# Mutating an antibody Fv against an adhesin operon regulatory protein

The target is an adhesin operon regulatory protein from unclassified Caudoviricetes.

Target sequence: MKHLIQGQESKESLDLLMSLTSIRSDKMINALHRHYVDGLAIDHLVNGLNVDEANFRRVDKIINNTAETINNYNELQRSVK

Starting Fv, numbered sequentially along each chain: VH: EVQLVQSGAEVKKPGSSVKVSCKASGGSISDKFTNWVRQAPGQGLEWMGGIFPEFGATNYAQKFQGRVTITADESTSTAYMELSSLRSEDTAVYFCARPGTGARWILDIWGQGTMVTVSS VL: QSVLTQPPSASGTPGLRVTISCSGSSSNVDFQYFNWYQHLPGTAPKLLIHSNNNRASGVPDRFSGSKSGTSASLAISGLQSEDEADYYCAAADSSGEAGVFGGGTKLTVL

Structure prediction before any mutation:
Amino acid sequence: MKHLIQGQESKESLDLLMSLTSIRSDKMINALHRHYVDGLAIDHLVNGLNVDEANFRRVDKIINNTAETINNYNELQRSVK
Amino acid sequence: EVQLVQSGAEVKKPGSSVKVSCKASGGSISDKFTNWVRQAPGQGLEWMGGIFPEFGATNYAQKFQGRVTITADESTSTAYMELSSLRSEDTAVYFCARPGTGARWILDIWGQGTMVTVSS
Amino acid sequence: QSVLTQPPSASGTPGLRVTISCSGSSSNVDFQYFNWYQHLPGTAPKLLIHSNNNRASGVPDRFSGSKSGTSASLAISGLQSEDEADYYCAAADSSGEAGVFGGGTKLTVL
């Protein structure tokens, strides 16, 4: 399930999500910003910025799982009993 | 703050090409997607395509694929849009636009527009 | 192909409220973030609202945006004569690599 959308996220919201993860690599953090905020496709991250694709896809899975968890938490809070 | 200044108005004959420039000042063009948008008389805004200047990576609207070529020259901070095989319906004002600090599609910085008239 | 549909025209009375709608053409297309532009002929378009409901810098708070499902709405309260303009919604298509503008709405202030 896709929770973050290429080129449509704010830097501030992405940074907040990352603060809930163990992602620490400056290169991976920058890659997430270039992809989700600036809208750079993954093949340009790999070929133009020398980002390791397997590592980026691992980090991408982590950030999307975090976003899903926050969405699920928020949905339960809106249905507060 | 980044400002975008476009080349002047052009009058062209059908079948020819036009190349419009968009020069950035007060900042770099390299890291933001620079878009081209046009408006024909009596018509709405129409996205044509754009470029990440840093890599020369382009995206084109399907309608213009094969007729539009978008390029950039980082040394002069200038993006270009070339439209070939011109027809009378290509008469329009052509704009370049890009984000300032926000996400790719938040177009808050616009050039002044370039009128292109295609007539016999 | 993704299409954003707006009414071709709208009208409003000074001091009152008007809304302009923007609808996605496909029920399976998820437009997450809508932007709104004001366009006065002879000028460049001006960003009013970004990311559904955020006013751009320098935009009066009588302009507001909202989203419901695949549809977006621009509202202008306290309508003024200078608000007479063309208004466009915009979003990225499902690939995230192509931009889409609505057909535009000509607002007349009567």

Every structure and effect on binding described here comes from computation, not experiment.

## Variant 1

Problem: The starting design is the first reference. What does heavy-chain Phe55Ile, in CDR-H2, do?

Solution: The variant is more likely to bind, by the model, and becomes the reference. Both side chains touch target Leu40 and Gly48, but isoleucine trades Leu49 for His44. A compact, branched hydrophobe may fit this patch better than a ring.

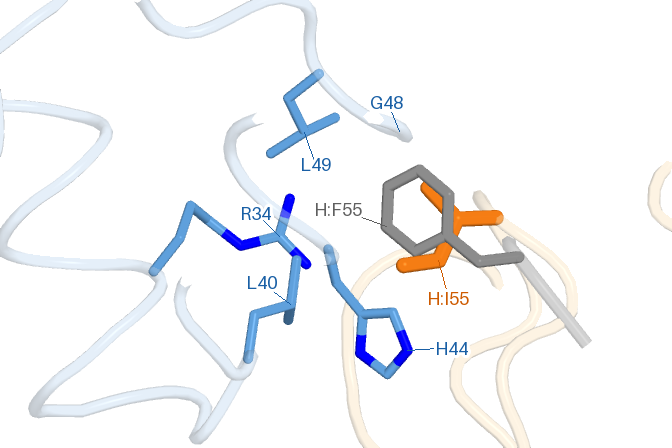
Heavy-chain Phe55Ile, old side chain gray and new orange, with target Leu40, His44, Gly48 and Leu49 in blue. In every panel, a dashed line is a polar contact in that particular model; only those that persist from model to model count as bonds in the text.

## Variant 2

Problem: How does heavy-chain Asp31Lys + Ile55Leu + light-chain Ser95Gly fare?

Solution: The model rates it less likely to bind. Heavy-chain Leu55 loses target His44, and heavy-chain Lys31 brings positive charge near target Arg34. Either could hurt, but neither is isolated here. Light-chain position 95 still grazes target Gln6.

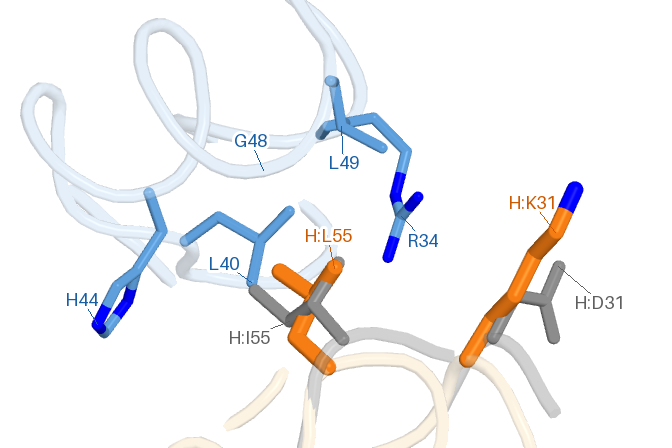
Heavy-chain Asp31Lys + Ile55Leu with target Arg34, Leu40 and His44.

## Variant 3

Problem: What follows from light-chain Glu97Tyr, in CDR-L3?

Solution: Predicted binding becomes far less likely. Glutamate only brushes target Gln6 and Ala41, and tyrosine makes no lasting contact. These marginal contacts do not explain so large a drop.

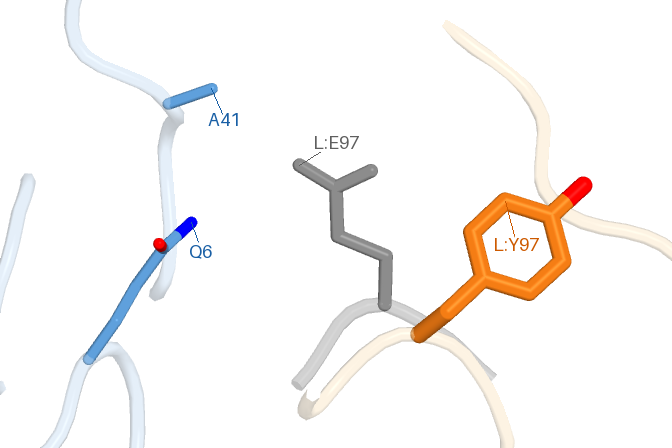
Light-chain Glu97Tyr with target Gln6 and Ala41.

## Variant 4

Problem: What is the effect of heavy-chain Ala103Gly, in CDR-H3?

Solution: This variant is far less likely to bind, by the model, and cannot be placed reliably. Alanine rests against target Gln8. Glycine removes its methyl group and may also loosen the loop.

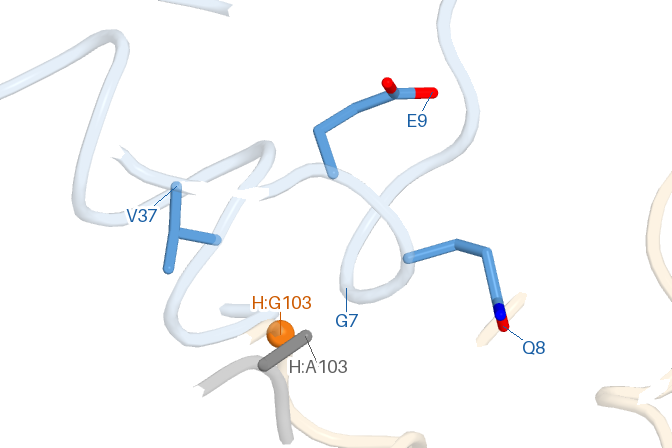
Heavy-chain Ala103Gly with target Gly7, Gln8 and Val37.

## Variant 5

Problem: Heavy-chain Phe52Tyr adds a hydroxyl in CDR-H2. What happens?

Solution: Binding is less likely in the model. The ring still covers target Asp38, Gly39 and Leu40 and gains hydrogen bonds to their backbone, but heavy-chain Arg104 stops packing against Gly39. The new bonds may not repay the cost of burying a hydroxyl.

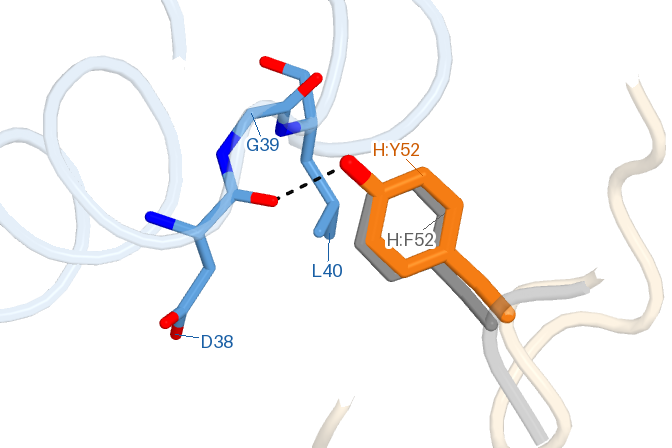
Heavy-chain Phe52Tyr with target Asp38, Gly39 and Leu40.

## Variant 6

Problem: How does light-chain Tyr33Gly, in CDR-L1, compare with the reference?

Solution: It is predicted to be less likely to bind. Tyrosine lies against target Ile5 and Gln8, which glycine hardly reaches, suggesting that bulk matters here. CDR-H3 gains contacts with target Gly7 and Val37, but heavy-chain Lys32 loses its salt bridge to target Asp38.

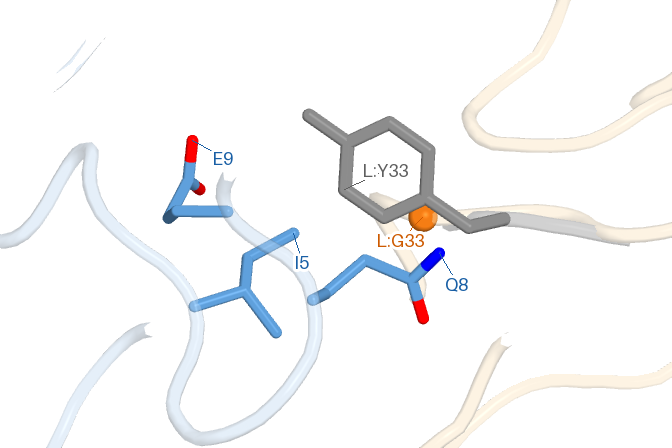
Light-chain Tyr33Gly with target Ile5, Gln8 and Glu9.

## Variant 7

Problem: What does heavy-chain Arg104Gly, in CDR-H3, change?

Solution: The model finds it about as likely to bind, so the reference stays. Arginine's packing against target Gly7, Asp38 and Gly39 disappears, yet glycine keeps the main-chain hydrogen bonds to Gly7 and Val37. The pose shifts, bringing heavy-chain Phe33 onto target Asp38, Gly39 and Leu40, which may compensate.

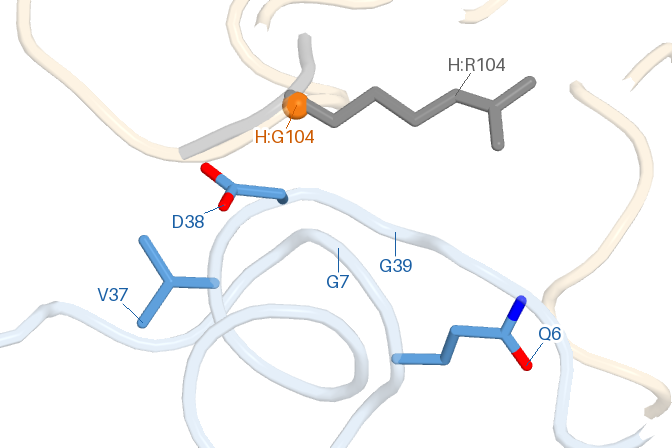
Heavy-chain Arg104Gly with target Gly7, Val37, Asp38 and Gly39.

## Variant 8

Problem: What does heavy-chain Asp31Lys, in CDR-H1, do alone?

Solution: The modelled likelihood of binding is essentially unchanged, and the mutation is not kept. Lysine retains the backbone hydrogen bond to target Arg34, adds packing there and removes a negative charge near target Asp38. Variant 2's decline therefore probably involves its other mutations.

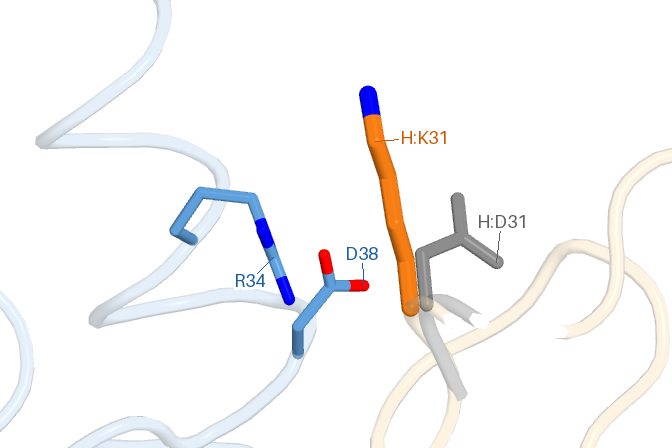
Heavy-chain Asp31Lys with target Arg34 and Asp38.

## Variant 9

Problem: What results from heavy-chain Ala57Tyr + light-chain Tyr33Ile + Glu97Tyr?

Solution: By the model, binding is far less likely, and no dependable pose emerges. In the reference, heavy-chain Ala57 meets target His44, and light-chain Tyr33 meets target Ile5 and Gln8. Glu97Tyr alone gives a large drop, so its companions cannot be judged.

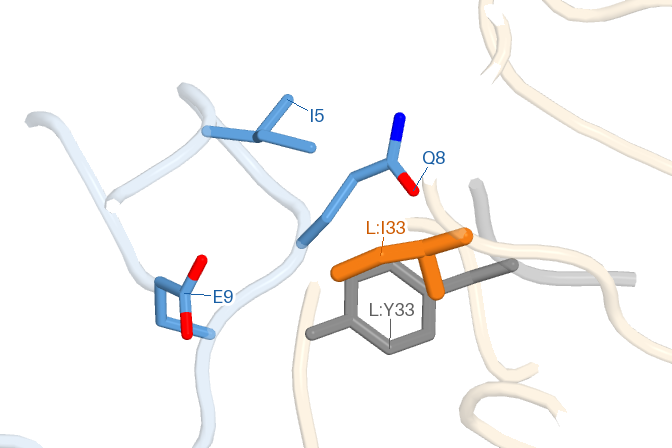
Light-chain Tyr33Ile with target Ile5, Gln8 and Glu9.

## Variant 10

Problem: How does heavy-chain Leu107Phe + light-chain Gln32Asn + Ser95Asn fare?

Solution: The model makes it more likely to bind, and all three mutations enter the reference. Heavy-chain position 107 stays off the target, light-chain Asn32 preserves packing against target Ile5, and light-chain Asn95 skims Ile5 as well as Gln6. Elsewhere, heavy-chain Phe33 settles onto target Asp38, Gly39 and Leu40, while heavy-chain Phe52 leaves Gly39. The benefit may be indirect, and no single mutation can be credited.

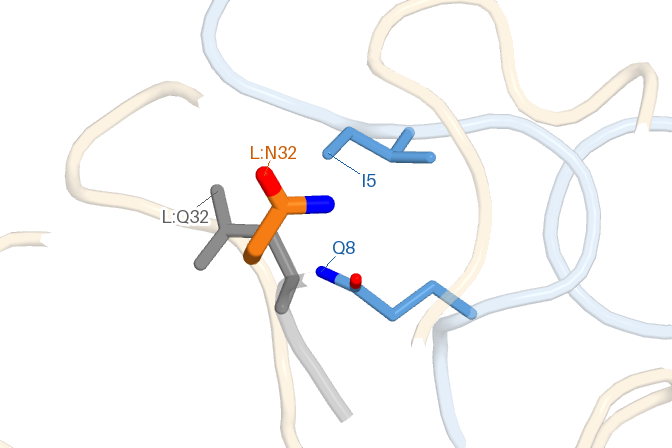
Light-chain Gln32Asn with target Ile5 and Gln8.

## Variant 11

Problem: What about heavy-chain Phe33Gln + Thr58Glu + light-chain Asp93Tyr?

Solution: This combination is far less likely to bind in the model, and its placement is uncertain. Heavy-chain Thr58 and light-chain Asp93 only graze target His44 and Ile5, respectively. Removing the ring that covers target Asp38, Gly39 and Leu40 is a plausible but unisolated cause.

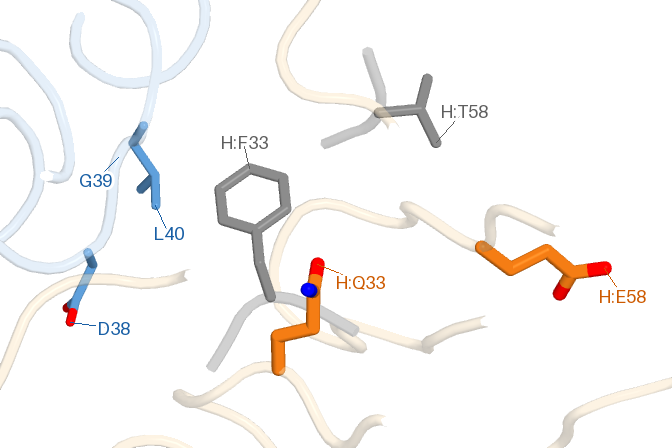
Heavy-chain Phe33Gln + Thr58Glu with target Asp38, Gly39 and Leu40.

## Variant 12

Problem: Heavy-chain Asp108Glu lengthens an acidic side chain in CDR-H3. What follows?

Solution: Binding is predicted to be more likely, and this becomes the reference. Neither residue holds a steady contact with the target, so the contacts leave the gain unexplained.

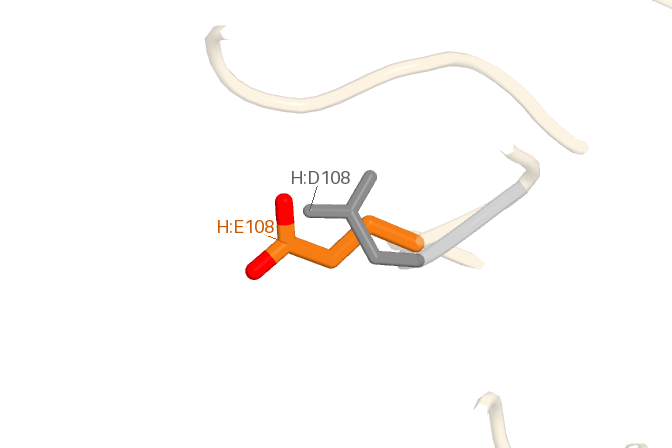
Heavy-chain Asp108Glu, with no target residue near enough to draw.

## Variant 13

Problem: How does heavy-chain Phe52Asn compare?

Solution: The model judges it far less likely to bind. Phenylalanine spans target Arg34, Asp38 and Leu40, whereas asparagine reaches only Leu40. Heavy-chain Thr58 also loses its backbone hydrogen bond to target His44. Together with Phe52Tyr, this suggests a preference for a large, wholly nonpolar side chain.

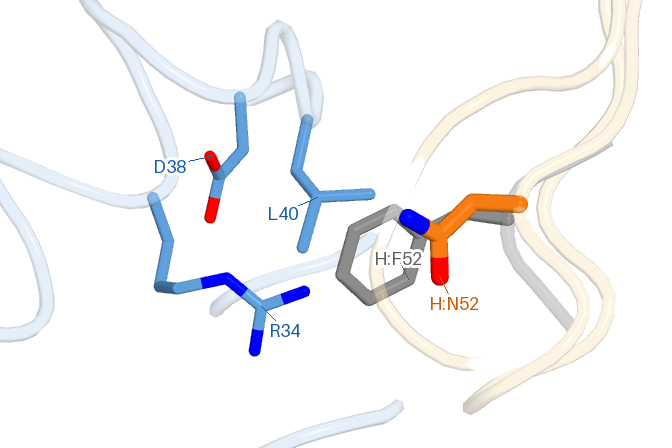
Heavy-chain Phe52Asn with target Arg34, Asp38 and Leu40.

## Variant 14

Problem: What does heavy-chain Glu54Tyr, in CDR-H2, do?

Solution: Modelled binding is far less likely, with no trustworthy pose. Glutamate forms a salt bridge with target Arg34. Neutral tyrosine cannot replace that charge pairing, which probably accounts for the loss.

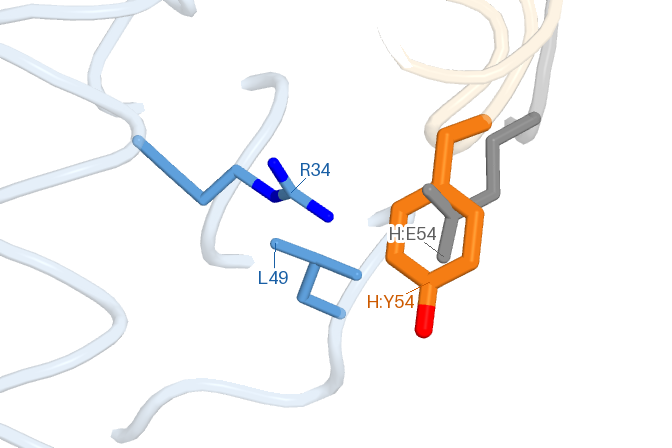
Heavy-chain Glu54Tyr, laid onto the earlier design's pose, with target Arg34 and Leu49.

## Variant 15

Problem: What comes of heavy-chain Phe33Asn + light-chain Phe31Arg + Ala92Asn?

Solution: It is far less likely to bind, by the model. Heavy-chain position 33 loses target Asp38, Gly39 and Leu40, and light-chain position 31 loses target Met1, His3 and its backbone hydrogen bond to Gln8. Light-chain Asn92 gains a hydrogen bond to Gln8, apparently too little to offset the missing rings.

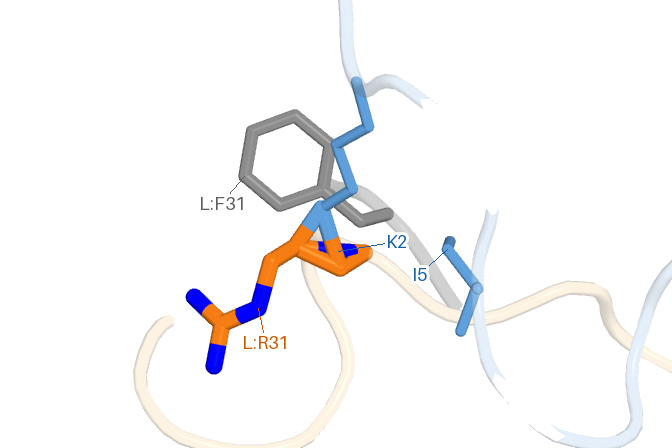
Light-chain Phe31Arg, the old binder laid onto the new pose, with target Lys2 and Ile5.

## Variant 16

Problem: How does heavy-chain Ala57Val + light-chain Phe31Trp + Tyr33Leu fare?

Solution: Binding is predicted to be about equally likely, so the reference stands. Heavy-chain Val57 still meets target His44, and light-chain Leu33 keeps target Gln8. Light-chain Trp31 leaves target Met1, hydrogen-bonds to His3 and reaches Ala67, Glu68 and Asn71. Reduced packing by heavy-chain Phe52 and Ile55 may cancel any gain.

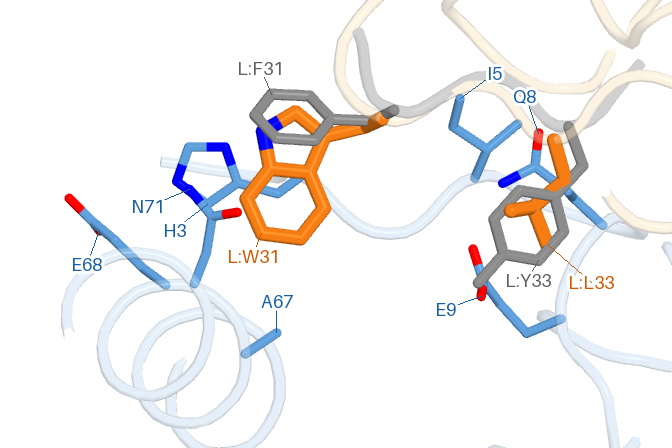
Light-chain Phe31Trp + Tyr33Leu with target His3, Gln8, Ala67, Glu68 and Asn71.

## What the target wants

The best design is variant 12, carrying heavy-chain Phe55Ile + Leu107Phe + Asp108Glu + light-chain Gln32Asn + Ser95Asn. By the model, it is far more likely to bind than the starting Fv.

Final sequence: VH: EVQLVQSGAEVKKPGSSVKVSCKASGGSISDKFTNWVRQAPGQGLEWMGGIFPEIGATNYAQKFQGRVTITADESTSTAYMELSSLRSEDTAVYFCARPGTGARWIFEIWGQGTMVTVSS VL: QSVLTQPPSASGTPGLRVTISCSGSSSNVDFNYFNWYQHLPGTAPKLLIHSNNNRASGVPDRFSGSKSGTSASLAISGLQSEDEADYYCAAADSNGEAGVFGGGTKLTVL

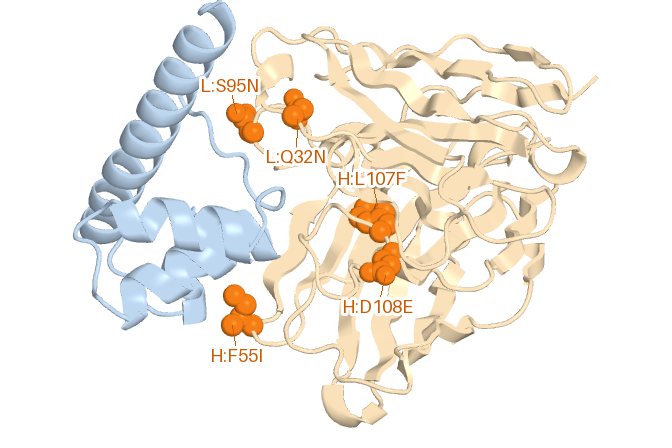
The final complex, target pale blue and binder pale orange, with side chains that differ from the start as orange spheres.

On the heavy chain, the predictions favor phenylalanines at 33 and 52 over the target's Asp38 to Leu40 stretch, glutamate at 54 opposite target Arg34, and isoleucine at 55 against target Leu40, His44, Gly48 and Leu49. They also favor heavy-chain Ala103 against target Gln8. Heavy-chain Arg104 and Trp105 pair with the target's backbone around Gly7, and the arginine side chain appears dispensable.

On the light chain, they favor an aromatic residue at 31 near target His3, though the evidence comes only from combined mutations, and a bulky residue at 33 against target Gln8.

The changes to avoid, by these predictions, are glycine at heavy-chain 103 or light-chain 33, more polar replacements for the contacting phenylalanines, and tyrosine at heavy-chain 54 or light-chain 97.